Editing a nanobody against Alicyclobacillus thioredoxin 1

The starting design is a 115-residue nanobody (VHH) placed against thioredoxin 1 from Alicyclobacillus. All structures here are predictions, and every change in binding comes from a computational model's assessment of them, not from measurement.

Target sequence: MTELQCITSENVSVLAVKHSHLFLLADADWCEASQLFRKVVDEVRKECPDQFFWACIQADKEEDFCNRYGVQAVPSLLIFLQGSLFRRMVGYKSKEDLISQLADVWIQ

Starting nanobody: QVQLVESGGALVQPGGSLRLSCAASGFTVSSYLMRWYRQAPGKEREWVAGMSAGEGSTSYEDSVKGRFTISRDDARNTVYLQMNSLKPEDTAVYYCNVEASGQYWGQGTQVTVSS

A model of the two together, with the target as the first chain:
């Protein structure tokens, strides 16, 4: 299992067009909800196809990223499909809720 | 059914230029992330460049930035890779790629940079 890679604002542009499916967790170490959601993300990504690329970005340290993609709160999960932002989910989700909200991504 | 056909590979001298083409059928190139990969002898296939669906945002592997340009002709349903300032290290088979309902590759086109 590949460890969740933390990236920077500069890396996001490259990864979005390198991978057909990019799931980017915007979180912050000081935020309890972010810490809890990271654990949920770790559980969910183990059940996903290997070609889905998962990464994290520290929103409190990456202002350019937050401005570009409209990230105003943590945790947030950004889903890029085919090189473009497809969905932004704000706030903590349980494992079951996250899986249900990703169902249409698997179809694509 | 999805098909990708690469062309344009050739033998060129260091410093030369080539333009590779990827003719696509079975889908519209502007609706999907289009990618170029390359594979040198004895090495793993590596990502070279990508162009996003829709707006066509581009990014490149570090070693080719400033030398290679990916572009798209929607009317011809074709993707290009313009390769300038070619180096011997660019010698490889170049592949066009799309991921839609599955992952699809062309047959590849050989680029050889040698004096």
């Amino acid at each position: 299992m590949t460890e969740l890679q933390c990236i920077t604002s500069e890396n996001v542009s490259v990864l979005a067009v390198k991978h057909s499916h990019l799931f980017l967790l915007a979180d912050a170490d000081w935020c309890e909800a972010s810490q809890l959601f990271r654990k949920v993300v770790d559980e969910v990504r183990k059940e996903c196809p290997d070609q889905f690329f998962w990464a994290c970005i520290q929103a409190d340290k990456e202002e350019d990223f937050c401005n570009r993609y409209g990230v105003q709160a943590v945790p947030s999960l950004l889903i890029f499909l085919q090189g473009s932002l497809f969905r932004r989910m704000v706030g903590y989700k349980s494992k079951e809720d996250l899986i249900s909200q990703l169902a249409d991504v698997w179809i694509q | 059914q999805v098909q990708l056909v690469e062309s344009g590979g050739a033998l060129v001298q260091p410093g030369g230029s080539l333009r590779l083409s990827c003719a696509a059928s079975g889908f519209t190139v502007s609706s999907y992330l289009m990618r170029w990969y390359r594979q040198a002898p004895g090495k793993e296939r590596e990502w070279v460049a990508g162009m996003s669906a829709g707006e066509g945002s581009t990014s490149y592997e570090d070693s080719v930035k400033g030398r290679f340009t990916i572009s798209r002709d929607d009317a011809r349903n074709t993707v290009y890779l313009q390769m300038n300032s070619l180096k011997p290290e660019d010698t490889a088979v170049y592949y066009c790629n799309v991921e839609a309902s599955g992952q699809y590759w062309g047959q590849g086109t050989q680029v050889t940079v040698s004096s």

Residues are numbered sequentially along each chain, without an antibody numbering scheme. The nanobody sits across two neighbouring parts of the target: a helix and loop running from Ser13 to Ser20, and the turn at Gln82 and Gly83.

On the helix side, the nanobody's framework residue Trp47 lies against target Val14, Val17 and Lys18. Arg35 in CDR1 hydrogen-bonds to the backbone of target Lys18, while Ser59 in CDR2 bonds to the backbone of target Ser13 and touches Val14. At the turn, binder Leu33, Ala53 and Glu99 all use their backbones to hydrogen-bond with target Gln82, and binder Ser52 rests on target Gly83. Leu33 also reaches target Val17, and Glu99 bonds to target Ser20. This design is the first running best, and all edits are to the nanobody.

1. Ser52→Leu, in CDR2, reduces predicted binding. The serine rests against target Gly83, whereas the leucine variant has no reliable placement on the target. A close approach to the turn probably leaves little room for a bulky, branched side chain. Ser52 stays.

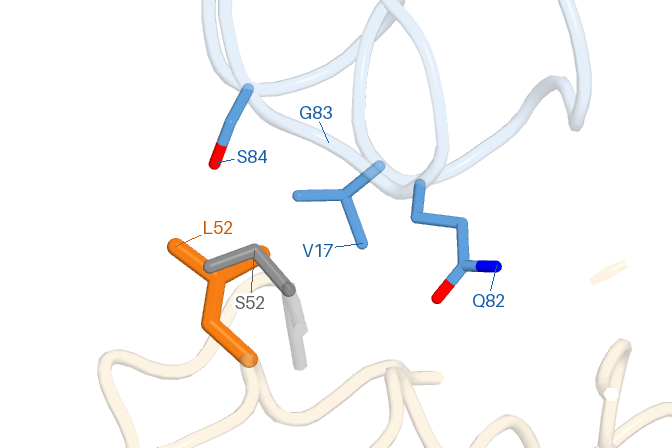
Ser52→Leu near target Gln82, Gly83 and Ser84, with the old side chain in gray, the new one in orange and target residues in blue. In every panel, a dashed line is a polar contact in that particular model; some don't hold up in repeat predictions, and the text doesn't count them.

2. Gly50→Lys, also in CDR2, has a strongly negative predicted effect. The glycine only grazes target Val17, and with lysine the model cannot settle on a bound arrangement. Such a light contact may mean that glycine is leaving space for the target helix, space that a long side chain would take up.

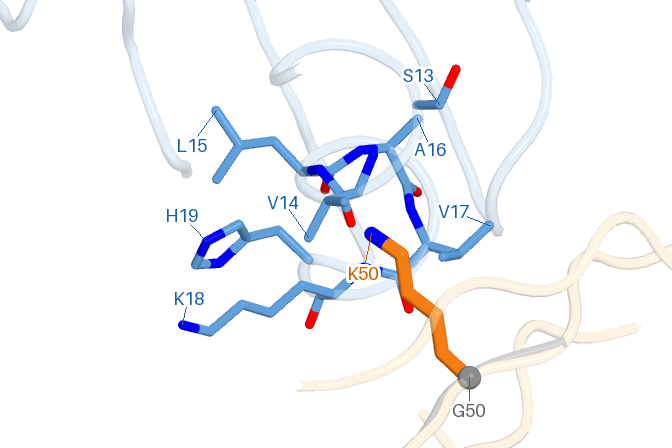
Gly50→Lys laid onto the earlier design's pose, near target Val14, Val17 and Lys18.

3. Leu33→Val/Ser52→Ala/Glu55→Ser/Ser101→Arg leaves predicted binding essentially unchanged. Val33 keeps the leucine's contacts with target Val17 and Gln82 and adds Ser20. Ala52 sits on target Gly83 as the serine does, suggesting that small size matters more there than the hydroxyl. Positions 55 and 101 previously have no steady contact, but Ser55 now brushes target Ser84 and Arg101 bonds to the backbone of target Ile107. Binder Arg35 also gains a bond to the target's Val17 backbone. These additions bring no net benefit, and the set is not carried forward.

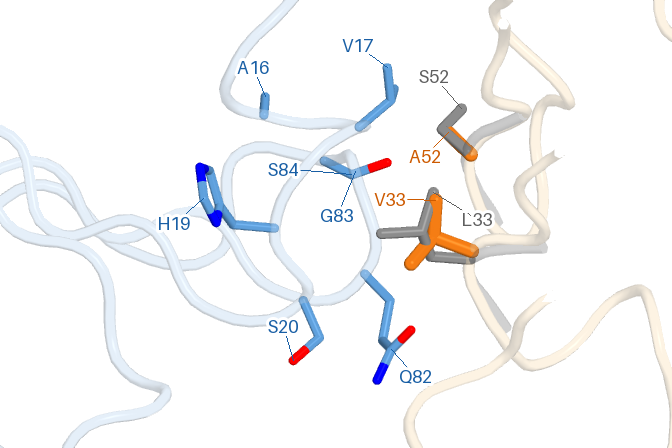
Leu33→Val and Ser52→Ala beside target Val17, Ser20, Gln82 and Gly83.

4. With Ser59→Asp in CDR2, the design is expected to be a much stronger binder. The serine bonds to the backbone of target Ser13 and touches Val14. The aspartate lies against both residues and hydrogen-bonds to the Ser13 side chain and the Val14 backbone. The first turn of a helix typically exposes backbone NH groups, and a short, negatively charged side chain is well suited to cap them, which plausibly explains the gain. This variant becomes the running best.

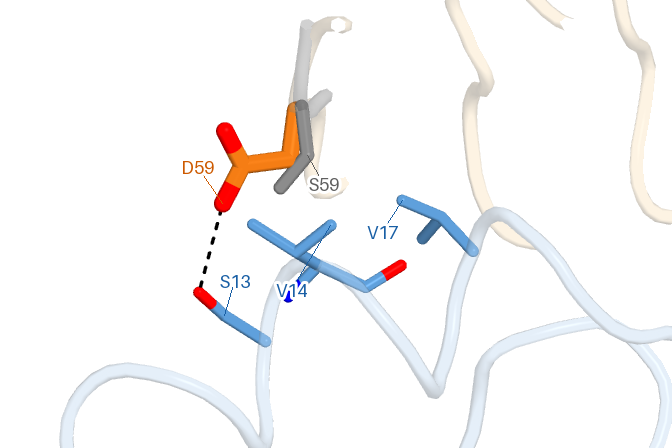
Ser59→Asp beside target Ser13, Val14 and Val17.

5. Arg35→Ser, in CDR1, gives a far poorer predicted binder. Arginine reaches the backbone of target Lys18 near the far end of the helix, where carbonyl oxygens tend to be free to accept hydrogen bonds. Serine is presumably too short to get there, and no dependable complex is predicted.

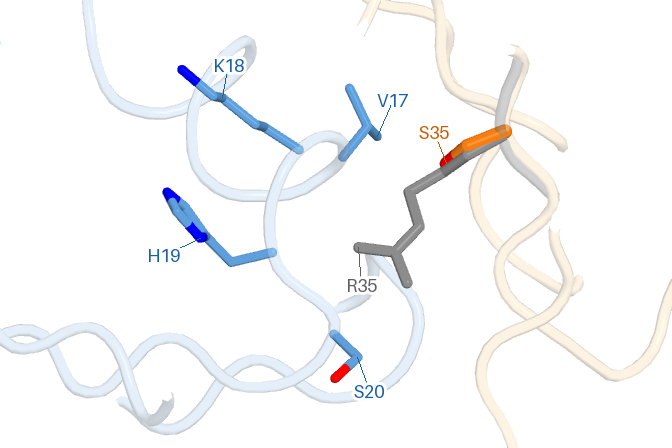
Arg35→Ser laid onto the earlier design's pose, near target Val17, Lys18, His19 and Ser20.

6. Tyr32→Arg/Leu33→Ile/Gly50→Ser/Ser101→Leu is markedly inferior by the score. In the running best, Tyr32 skims target Gln82, Leu33 lies against target Val17, Ser20 and Gln82, Gly50 grazes Val17, and Ser101 has no steady partner. The variant's position on the target is too uncertain to read new contacts from. Adding a side chain at position 50 is a reasonable suspect after trial 2, but the four edits cannot be separated.

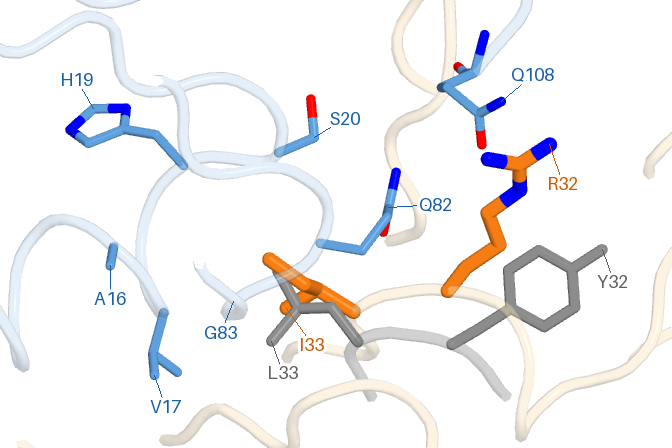
Leu33→Ile and Tyr32→Arg near target Val17, Ser20 and Gln82.

7. Asp59→His sharply reduces predicted binding. The aspartate's hydrogen bonds to target Ser13 and Val14 give way to a complex that the model cannot place with confidence. Histidine is bulkier and lacks the negative charge, so it probably makes a poor cap for the helix. Asp59 is retained.

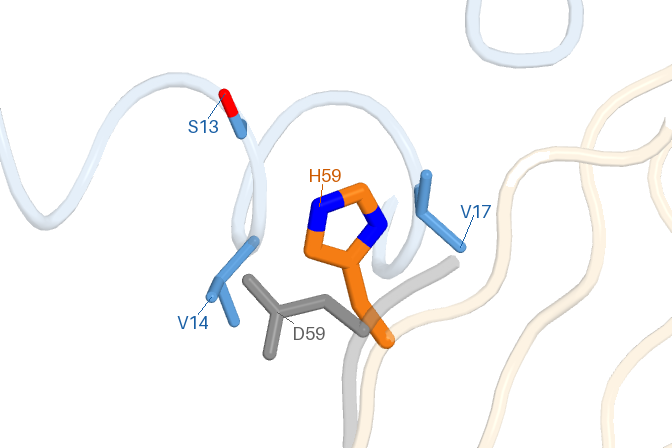
Asp59→His near target Ser13, Val14 and Val17.

8. Tyr32→Arg, alone this time, has a roughly neutral predicted effect. Both side chains make only glancing contact with target Gln82, so this CDR1 position seems to lie at the rim, where either a ring or a charge can be accommodated. The edit is therefore unlikely to explain trial 6 by itself. The running best keeps Tyr32.

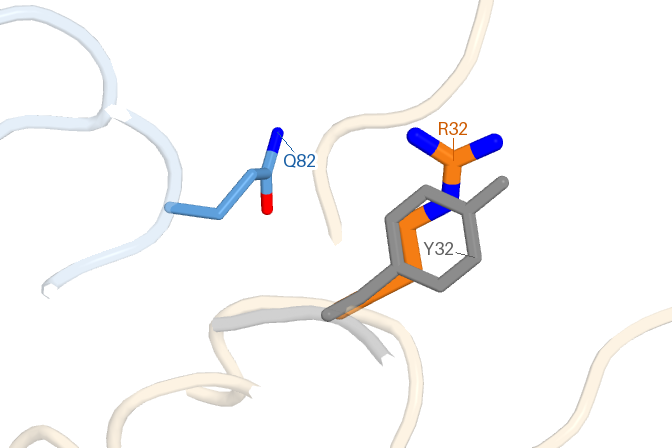
Tyr32→Arg next to target Gln82.

9. After Ser101→Asn in CDR3, predicted binding is about the same. Neither residue holds a steady contact with the target, and exchanging one small polar side chain for another appears to make little difference there. The edit is not kept.

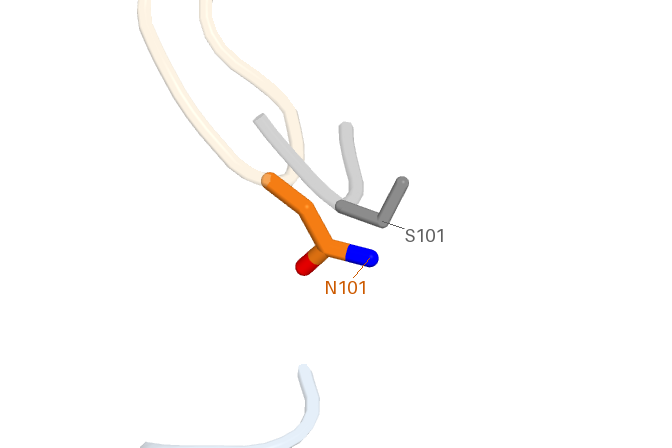
Ser101→Asn, with no target residue close enough to be drawn.

10. The Arg35→Tyr variant is expected to be a much weaker binder. As with serine, no trustworthy bound structure emerges to replace the one in which arginine bonds to the target's Lys18 backbone. Since a small and a large replacement both fare badly, bulk alone seems insufficient. The position probably needs arginine's flexible reach and positively charged, hydrogen-donating tip.

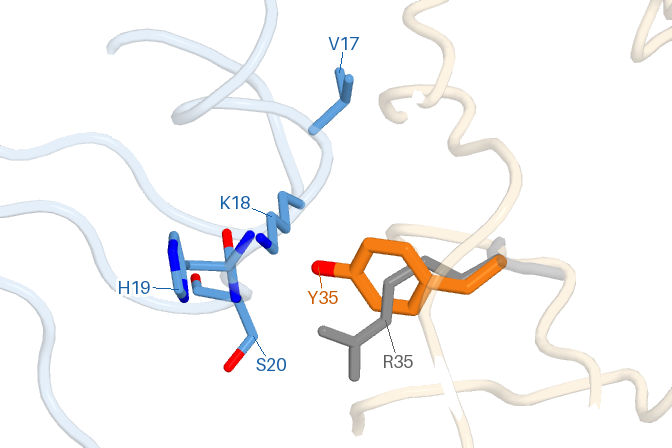
Arg35→Tyr laid onto the earlier design's pose, near target Val17, Lys18, His19 and Ser20.

11. For Gly50→Asn, the predicted effect is strongly negative. Glycine's light touch on target Val17 is again replaced by an unresolved binding arrangement. Asparagine is neutral and shorter than lysine, so charge alone cannot account for both results. Crowding against the helix fits both, although a need for glycine's backbone flexibility is also possible.

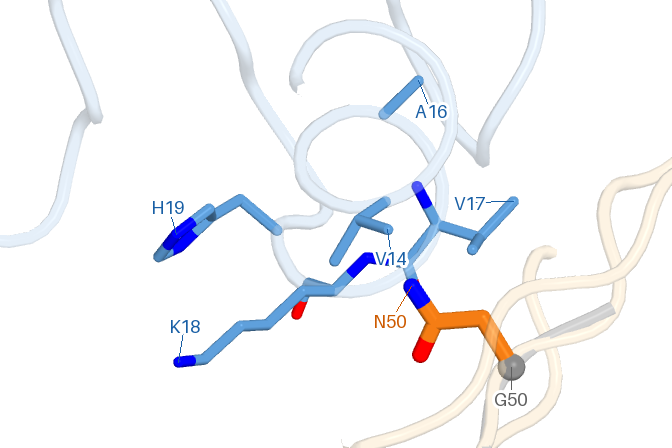
Gly50→Asn laid onto the earlier design's pose, near target Val14, Val17 and Lys18.

12. Thr58→Asp, in CDR2, is about level with the running best by the score. The threonine's marginal contact with target Val17 disappears, and the aspartate finds no steady partner. Set beside trial 4, this suggests that the benefit of Asp59 comes from exact placement, not simply from adding negative charge to this region. Thr58 stays.

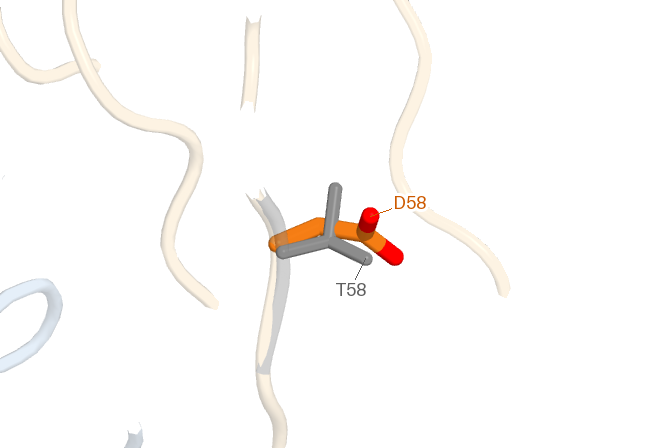
Thr58→Asp, with no target residue near enough to be shown.

13. Asp59→Glu makes a poorer predicted binder. Glutamate still hydrogen-bonds to target Ser13, lies against Ser13 and Val14, and even extends to Val17, but the bond to the Val14 backbone is lost. With the charge unchanged, the extra methylene probably carries the carboxylate out of its capping position. Asp59 remains in place.

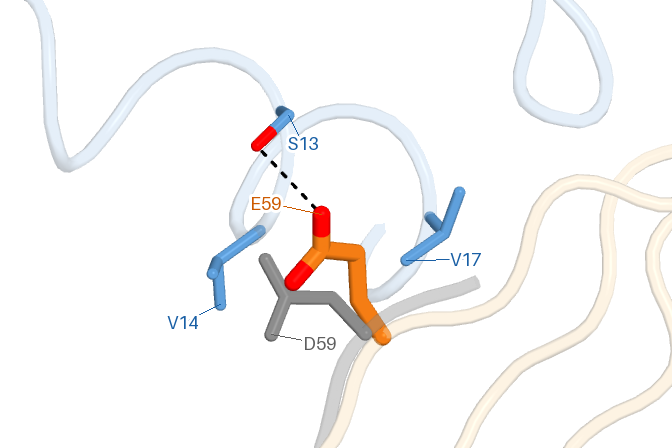
Asp59→Glu beside target Ser13, Val14 and Val17.

14. Predicted binding is improved by Ala53→Arg in CDR2. Alanine contributes only a backbone-to-backbone hydrogen bond with target Gln82. Arginine preserves that bond, lays its side chain against Gln82, and adds a bond from its own backbone to target Ser84. The long side chain likely helps by covering more of the turn without disturbing the existing backbone pairing. This design takes over as the running best.

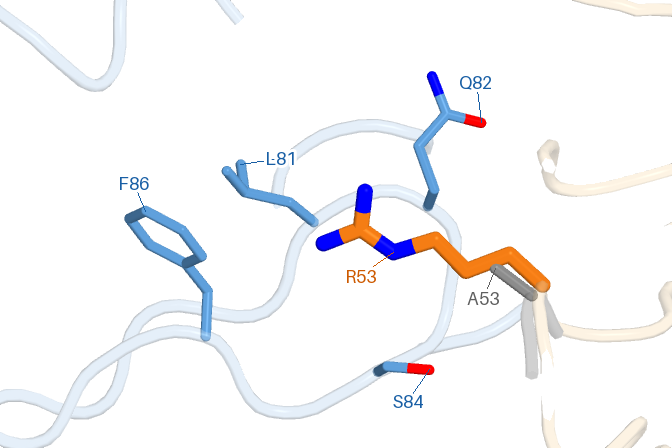
Ala53→Arg beside target Leu81, Gln82, Ser84 and Phe86.

15. Tyr32→Arg/Glu99→Phe/Ser101→Arg/Gln103→Glu is superior by the score. The biggest change in contacts is at position 99 in CDR3. Phenylalanine gives up the glutamate's hydrogen bond to target Ser20 but spreads across target Ser20, His21, Gln51 and Gln108, keeping the backbone bond to Gln82. Arg32 now lies more fully against target Gln82, Arg101 brushes target Ile107, and position 103 still has no steady contact. Binder Arg35 also settles against target Lys18. The aromatic ring's broader coverage is a plausible source of the gain, though no variant tests it alone. All four edits enter the running best.

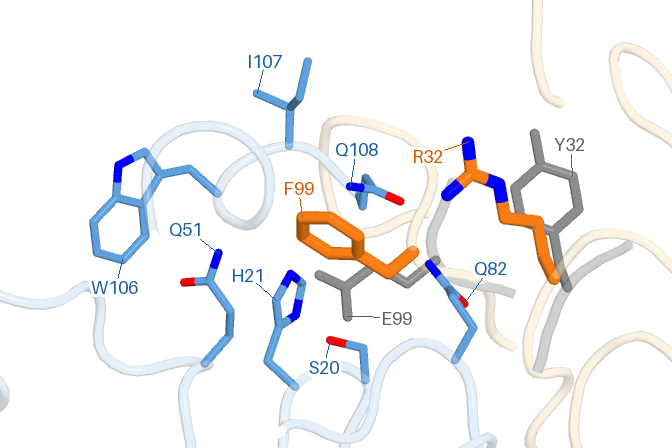
Glu99→Phe and Tyr32→Arg near target Ser20, His21, Gln51, Gln82 and Gln108.

16. Arg32→Tyr, restoring the original residue, leaves predicted binding practically unchanged. Tyrosine lies against target Gln82 just as arginine does. This agrees with trial 8 and suggests that the gain in trial 15 comes from among the CDR3 edits. The running best keeps Arg32.

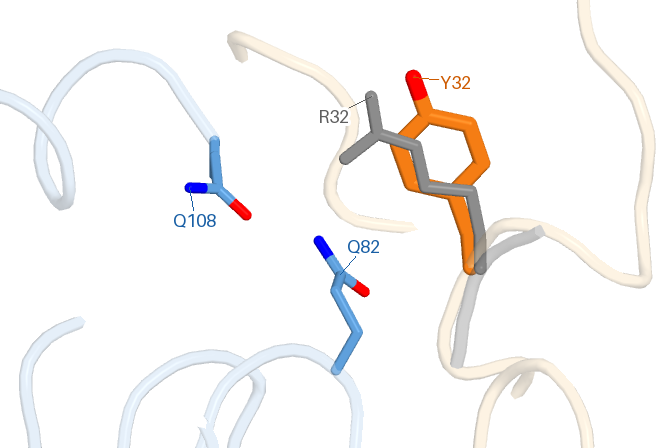
Arg32→Tyr near target Gln82 and Gln108.

17. Arg32→Lys/Leu33→Met/Ser52→Tyr/Asp59→Arg is expected to bind far more weakly. The original residues touch target Gln82 (positions 32 and 33), Val17 and Ser20 (33), Gly83 (52), and Ser13 and Val14 (59), while the variant yields no credible docked structure. Earlier single edits make the bulk at 52 and the loss of aspartate at 59 likely contributors, but their shares are unknown. The set is discarded.

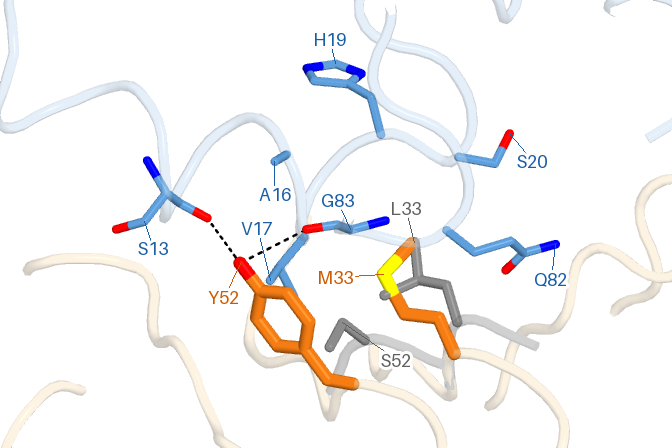
Leu33→Met and Ser52→Tyr near target Val17, Ser20, Gln82 and Gly83.

18. Leu33→Ile/Arg53→Leu/Asp59→Tyr/Phe99→Gly greatly reduces predicted binding. It removes the aspartate that bonds to target Ser13 and Val14 and the ring that covers target Ser20 and His21, and it changes the side chains of all three residues whose backbones hold target Gln82. The model finds no convincing placement. With so many contacts altered together, no single edit can be blamed, and none is kept.

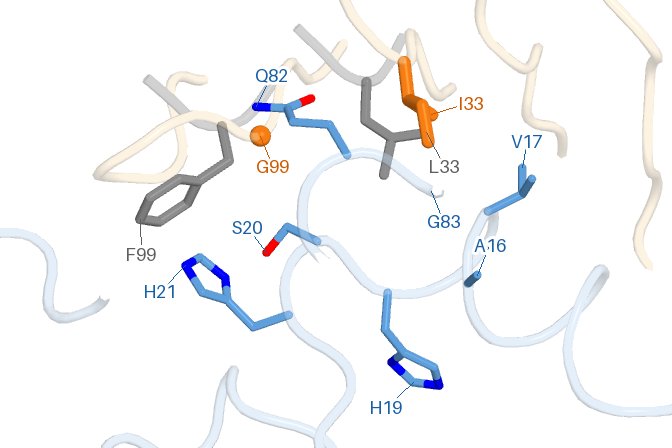
Leu33→Ile and Phe99→Gly near target Val17, Ser20, His21 and Gln82.

The overall best is the design from trial 15, which carries Tyr32→Arg/Ala53→Arg/Ser59→Asp/Glu99→Phe/Ser101→Arg/Gln103→Glu relative to the start. Its interface is confidently modelled, and it is a far better predicted binder than the starting nanobody.

Final nanobody: QVQLVESGGALVQPGGSLRLSCAASGFTVSSRLMRWYRQAPGKEREWVAGMSRGEGSTDYEDSVKGRFTISRDDARNTVYLQMNSLKPEDTAVYYCNVFARGEYWGQGTQVTVSS

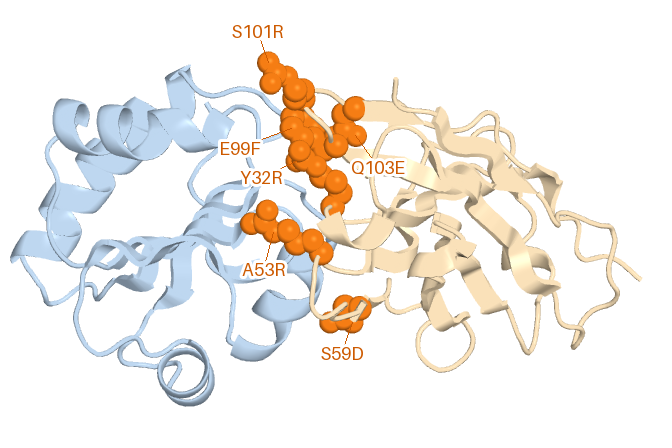
The whole final complex, with the target in pale blue, the binder in pale orange and the side chains that differ from the start as orange spheres.

For this target, the predictions favor a binder that holds both ends of the short helix and also grips the Gln82 turn. At the helix, they favor aspartate at binder position 59, facing target Ser13 and Val14, and arginine at 35, reaching the target's Lys18 backbone. Between them, binder Trp47 covers target Val14, Val17 and Lys18, though it is never varied, and position 50 does best as glycine.

At the turn, the favored pattern is backbone hydrogen bonds from binder positions 33, 53 and 99 to target Gln82. It includes an aliphatic side chain such as leucine at 33, a small one at 52 against target Gly83, and arginine at 53. Phenylalanine at 99, over target Ser20 and His21, is also favored, with the caveat that it arrives alongside other edits. Binder positions 32, 58 and 101 appear tolerant of the single changes tried. The predictions argue against adding a side chain at 50, putting bulk at 52, replacing Arg35, or exchanging Asp59 for anything longer or bulkier, even with the same charge.